Engineer: A methionine on a target helix lies among the nanobody's hydrophobic side chains. What surrounds it?

Analyst: A largely nonpolar patch of helix, loop and strand on a DUF6950 domain-containing protein from Labrys. All structures and binding effects here come from computation, not measurement.

Engineer: These are the sequences, numbered sequentially rather than by an antibody scheme.

Target: MTRLEGWESALFEALAPHMAAPFAWGASDCFLMAMDAMRAVTGEDPYGEHRGRYKTAAGAMKRIRGKGFRDLEGAMDAICERVIPSLARRGDIVSLMADDGIALGVVVGDGILCKAPAGIQINPLWTALHAWRVG

Starting nanobody: EVQLVESGGGTVQPGGSLRLSCEVSGTDFRIFIMGWDRQAPGKQRELVATITSSGTTYYADSVKGRFAISRDKDKNTVYLEMNNLKPEDTAVYYCDVFALGRSNGALSRSWGQGTQVTVSS

Predicted complex (target, then binder):
Amino acid sequence: MTRLEGWESALFEALAPHMAAPFAWGASDCFLMAMDAMRAVTGEDPYGEHRGRYKTAAGAMKRIRGKGFRDLEGAMDAICERVIPSLARRGDIVSLMADDGIALGVVVGDGILCKAPAGIQINPLWTALHAWRVG
Amino acid sequence: EVQLVESGGGTVQPGGSLRLSCEVSGTDFRIFIMGWDRQAPGKQRELVATITSSGTTYYADSVKGRFAISRDKDKNTVYLEMNNLKPEDTAVYYCDVFALGRSNGALSRSWGQGTQVTVSS
């Protein structure tokens, strides 16, 4: 996949609702924030069918496993190439360890934008476990 | 850099009202999202309300219908109108701002020093 012209502005326009709204499984969570970022950057929306289709952490994982993936990292491996985390750039997606397991985040310059039940955070880049090149 | 000054806190009785203000100043940034968090003693900081640059608002369920967020039309000040206040609203309230650096494009988040709101009889 290739980055669209104007992806820099589109990225932040897509992130804004997630940054402003409360956490809600299936509407505004770490997975959907990452997928909305990917759509804004590349125009590709490979997991768009899941929006609004789960309301709990368990429901989210059931959908991922129902597609044949072990976890969120497996879902990312199916659509993007891995890069060394230190080479991740703005708009790339990373995984990181949260209190309840692996979460996805979006690189936003000097940090990783993450959305968890406790809310939105910007985590240090060094917290990335794995990274995927978006575009 | 971004500087934030909150004001308008104080002590009120249950059912009372307060209006918080946050003035945002500094250079070389574009304000992206403005809002309010709060932290009660012994509790984690929680989101209260946010407003985007387009004027879209979001609220925590615990304050919906009682609190209203707004921003000045010149876009450097955000307000929180707090009505029908309850003892559980007692907390330090922090202005919470996301900004984009004009020169580096980096997203940053800033909080003010906070303003105390106390709801007691």

The first round mutates the nanobody with T56E+G105S. What happens?

Analyst: It outperforms the start in silico and becomes the running best. In CDR3, G105's backbone hydrogen bond to target R90 gives way to a light serine contact, while binder N104 gains target F12. Position 56 in CDR2 makes no steady contact either way, so the contacts leave the gain largely unexplained.

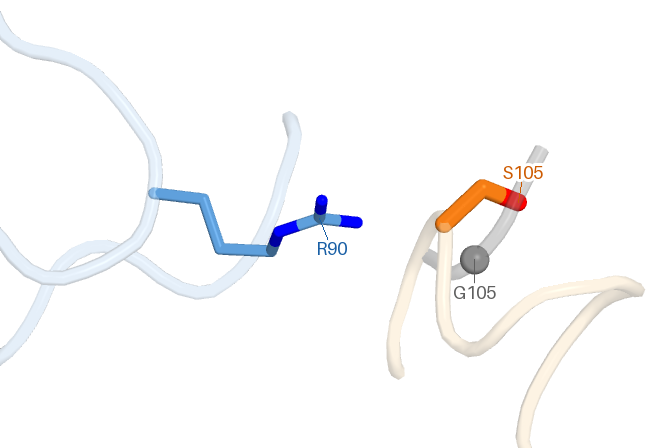
G105S near target R90, with the old side chain gray, the new one orange and target residues blue. Throughout, dashed lines are the polar contacts of just the one model drawn; a bond that most other predictions lack is treated as absent in the text.

Engineer: What about Y58L+N104L?

Analyst: Predicted affinity decreases sharply. Y58 in CDR2 lies against target A20, A21 and P22, and N104 touches F12 and hydrogen-bonds to R90 through its backbone. The variant has no reliable placement, so losing the aromatic ring is only a possible cause.

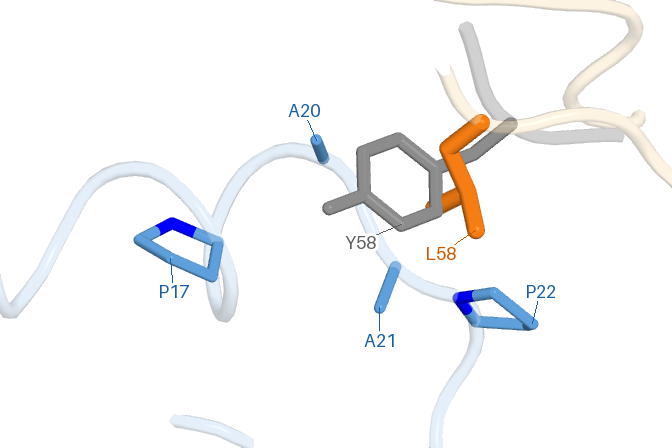
Y58L beside target P17, A20, A21 and P22.

Engineer: And T50D+L107G?

Analyst: The predicted effect is strongly negative, and the binding geometry is uncertain. T50 in CDR2 hydrogen-bonds to target A20's backbone. L107 in CDR3 nestles among target F12, M19, V108, L113 and I122, with a backbone hydrogen bond to V108. Glycine would empty that pocket, and aspartate may bury a charge.

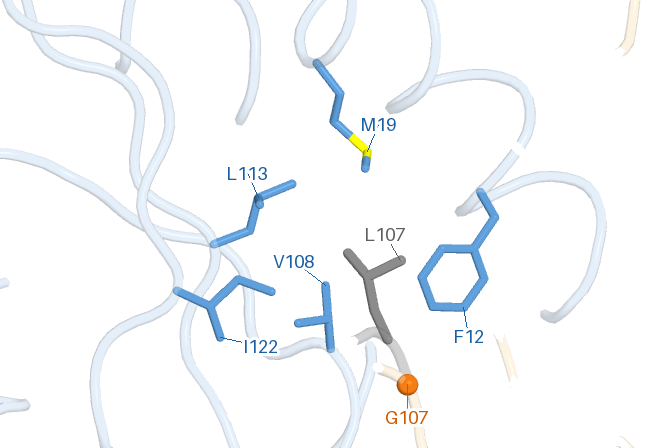
L107G, overlaid on the earlier pose, with target F12, M19, V108, L113 and I122.

Engineer: How does I33Y+Y58M fare?

Analyst: It underperforms badly in silico, without a dependable pose. I33 in CDR1 sits against target A16, M19 and A20, where tyrosine may be too bulky. Y58 also loses its ring, so either mutation could be responsible.

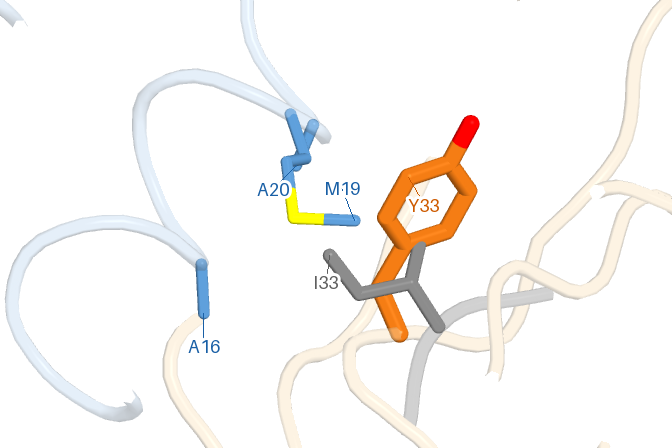
I33Y beside target A16, M19 and A20.

Engineer: What does S103K+L107I do?

Analyst: It is predicted to impair binding. Isoleucine keeps target M19 and V108 but loses the rest of the pocket and the backbone hydrogen bond, suggesting that shape matters as well as hydrophobicity. K103 loses serine's faint contact with R90, binder F98 leaves I122, and N104 leaves F12.

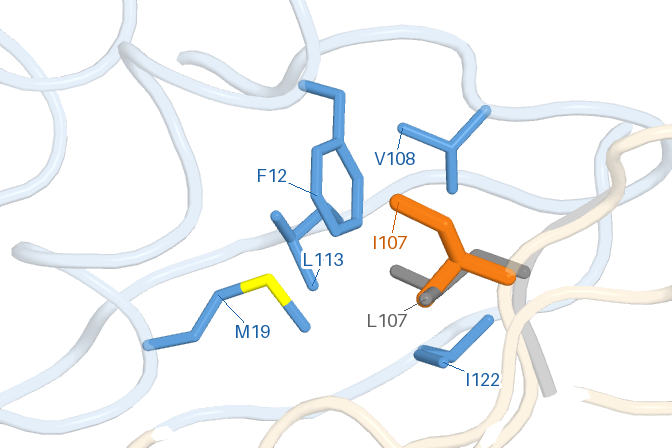
L107I with target F12, M19, V108, L113 and I122.

Engineer: And E56T+S105Y?

Analyst: Predicted affinity decreases. Restored T56 still has no steady contact. Y105 rests against target F12 and R90 while binder N104 loses F12, so the ring may simply displace its neighbor.

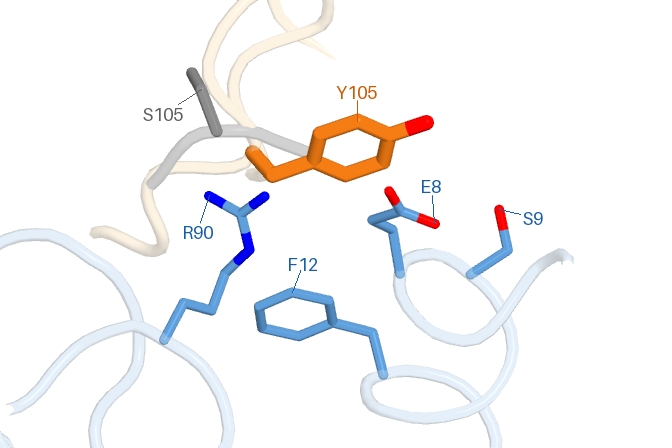
S105Y near target E8, S9, F12 and R90.

Engineer: What comes of T50I+L107M?

Analyst: The predicted effect is large and negative, with no trustworthy pose. Isoleucine lacks the hydroxyl that could bond to target A20's backbone, and flexible methionine may fit leucine's pocket poorly.

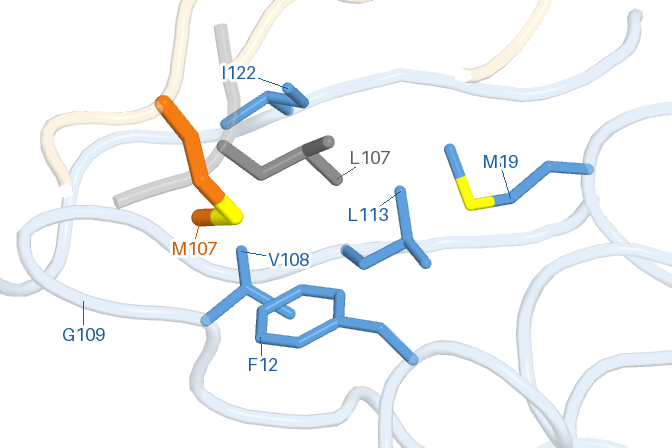
L107M, overlaid on the earlier pose, with target F12, M19, V108, G109, L113 and I122.

Engineer: How about I33L+Y59F+S108T?

Analyst: It underperforms the running best in silico. L33 keeps target M19 and A20 but loses A16, and binder Y58 loses P22. Binder positions 59 and 108 only graze P22 and I122, respectively, before and after. Branching near the backbone, which leucine lacks, may suit position 33.

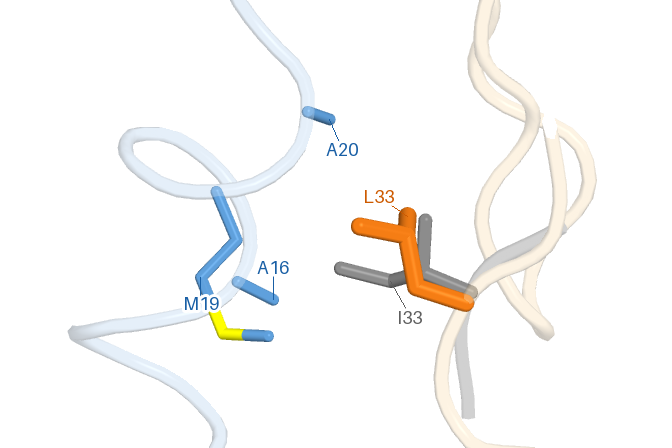
I33L beside target A16, M19 and A20.

Engineer: And F32L+I33T?

Analyst: Predicted affinity increases greatly, making this the running best. In CDR1, L32 keeps target F12 and M19 but releases A16, while T33 keeps A16 and M19 but releases A20. Binder S105 gains a backbone hydrogen bond to R90, and N104 loses F12. Smaller side chains may seat better against the helix, though neither mutation is tested alone.

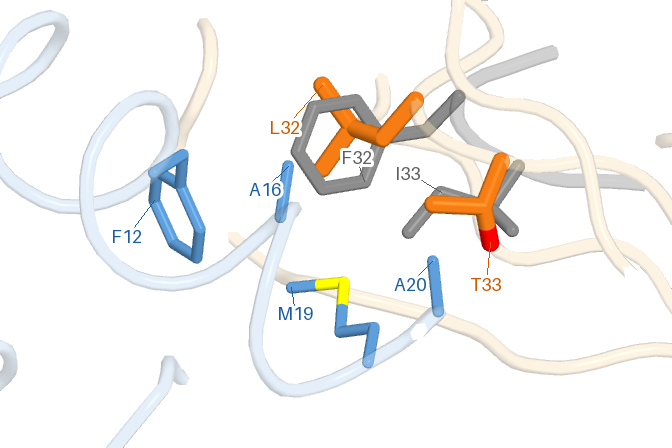
F32L+I33T with target F12, A16, M19 and A20.

Engineer: What does D28G+T33V+S105L do?

Analyst: It is predicted to improve binding, and all these mutations enter the running best. V33 adds target A20 to A16 and M19, perhaps because a methyl suits this nonpolar surface better than a hydroxyl. L105 trades the hydrogen bond for contact with target E8 and R90, whose side chains have nonpolar stems. Position 28 in CDR1 stays clear, and binder F98 loses I122. Credit cannot be apportioned.

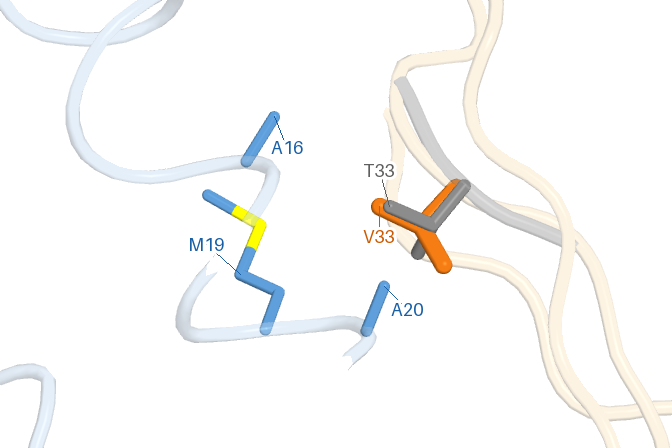
T33V beside target A16, M19 and A20.

Engineer: And T50R+L107T?

Analyst: The predicted effect is negative. R50 still touches target A20, but its hydrogen bond shifts to M19's backbone. T107 retains its contact and backbone bond with V108 but loses M19, L113 and I122. Although binder F98 regains I122, the pocket is probably underfilled.

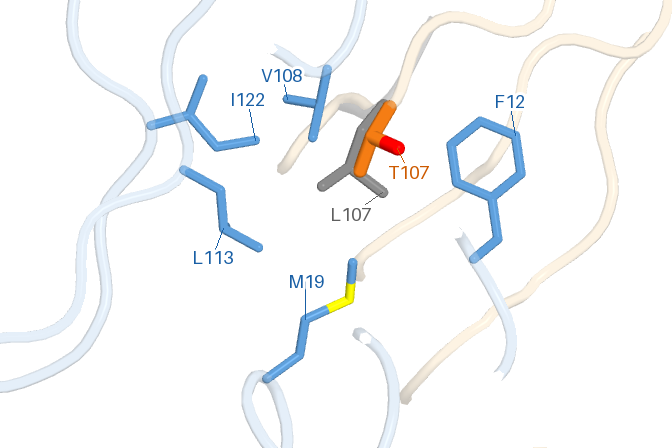
L107T with target F12, M19, V108, L113 and I122.

Engineer: How does F98Y+N104W fare?

Analyst: Predicted affinity decreases steeply. Y98 in CDR3 keeps phenylalanine's contacts with target M19 and I120, but its hydroxyl may be unwelcome there. W104 merely brushes R90, losing the backbone hydrogen bond. Either could be costly.

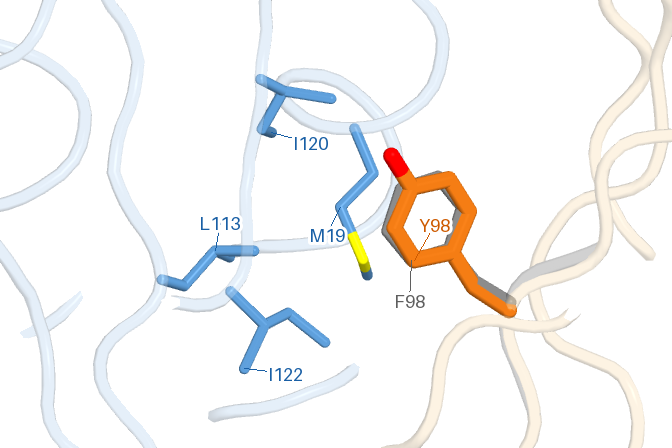
F98Y with target M19, L113, I120 and I122.

Engineer: What about F98V+L100Y+R109K?

Analyst: This CDR3 variant underperforms by a wide margin in silico. V98 keeps target M19 but loses I120. K109 touches I120 without arginine's hydrogen bond to its backbone. Y100 retains F12, while binder L107 gains F12 but leaves L113 and I122. The hold on the target's strands appears to loosen.

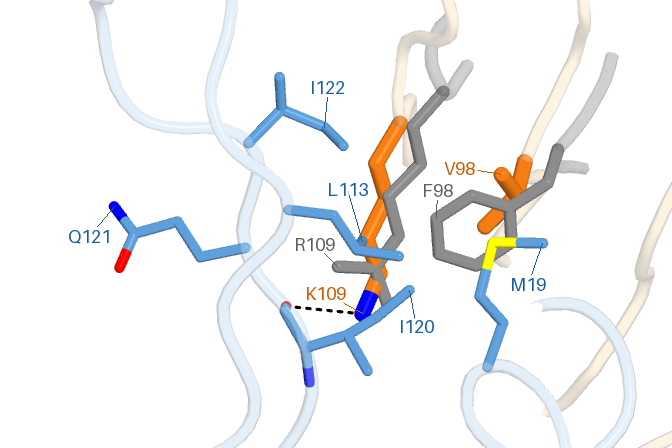
F98V+R109K with target M19, L113, I120, Q121 and I122.

Engineer: And F98H+L100T+R109H?

Analyst: It is predicted to impair binding severely. H98 keeps only target M19, H109 has no lasting contact, and binder L107 loses its backbone bond to V108. T100 still meets F12. Histidine may be too polar at 98 and too short at 109.

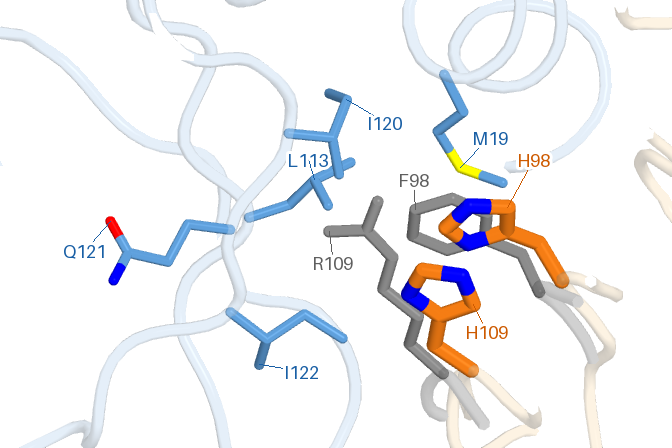
F98H+R109H with target M19, L113, I120, Q121 and I122.

Engineer: What happens with L32A+T52R+Y59L?

Analyst: The predicted effect is heavily negative. A32 keeps target F12 but loses M19. In CDR2, R52 leans on P17 and A20, where threonine only skims A16 and A20, and L59 loses a faint P22 contact. Binder L47 gains A21, but V33 loses A16 and M19, and Y58 loses A20. Alanine may be too small, or arginine may pry the loops away.

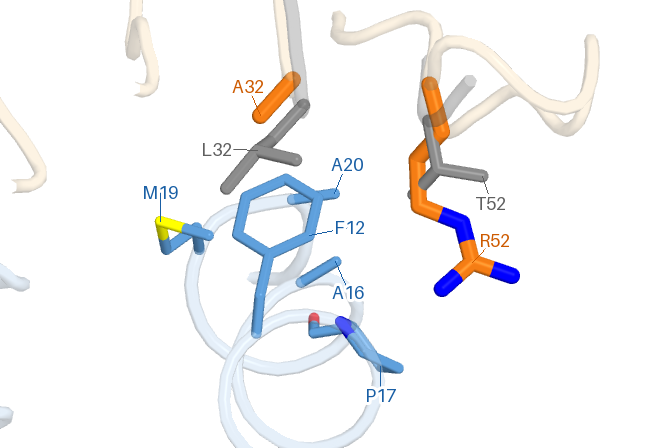
L32A+T52R with target F12, A16, P17, M19 and A20.

Engineer: Which design is best overall?

Analyst: The one carrying D28G+F32L+I33V+T56E+G105L. It far outperforms the start in silico, with a confidently predicted interface.

Final nanobody: EVQLVESGGGTVQPGGSLRLSCEVSGTGFRILVMGWDRQAPGKQRELVATITSSGETYYADSVKGRFAISRDKDKNTVYLEMNNLKPEDTAVYYCDVFALGRSNLALSRSWGQGTQVTVSS

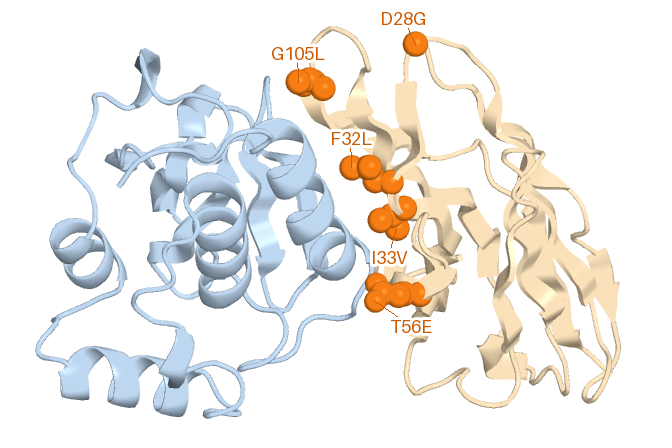
The final complex, with the target pale blue, the binder pale orange and side chains that differ from the start as orange spheres.

Engineer: So what does this target want?

Analyst: The predictions favor closely fitted hydrophobic side chains around target M19: leucine at binder position 32, a small branched residue such as valine at 33, phenylalanine at 98, and leucine at 107 in the pocket by V108, L113 and I122. Around these, binder Y58 covers A20 through P22, L100 meets F12, and L105 lies against E8 and R90. Hydrogen bonds link binder T50, L107 and R109 to the backbone of target A20, V108 and I120, respectively, and N104's backbone to R90.

They disfavor replacing binder T50, Y58, F98, N104, L107 or R109, shrinking 32 to alanine, and placing tyrosine at 33 or 105. Since every round combines mutations, each single-position preference remains an inference.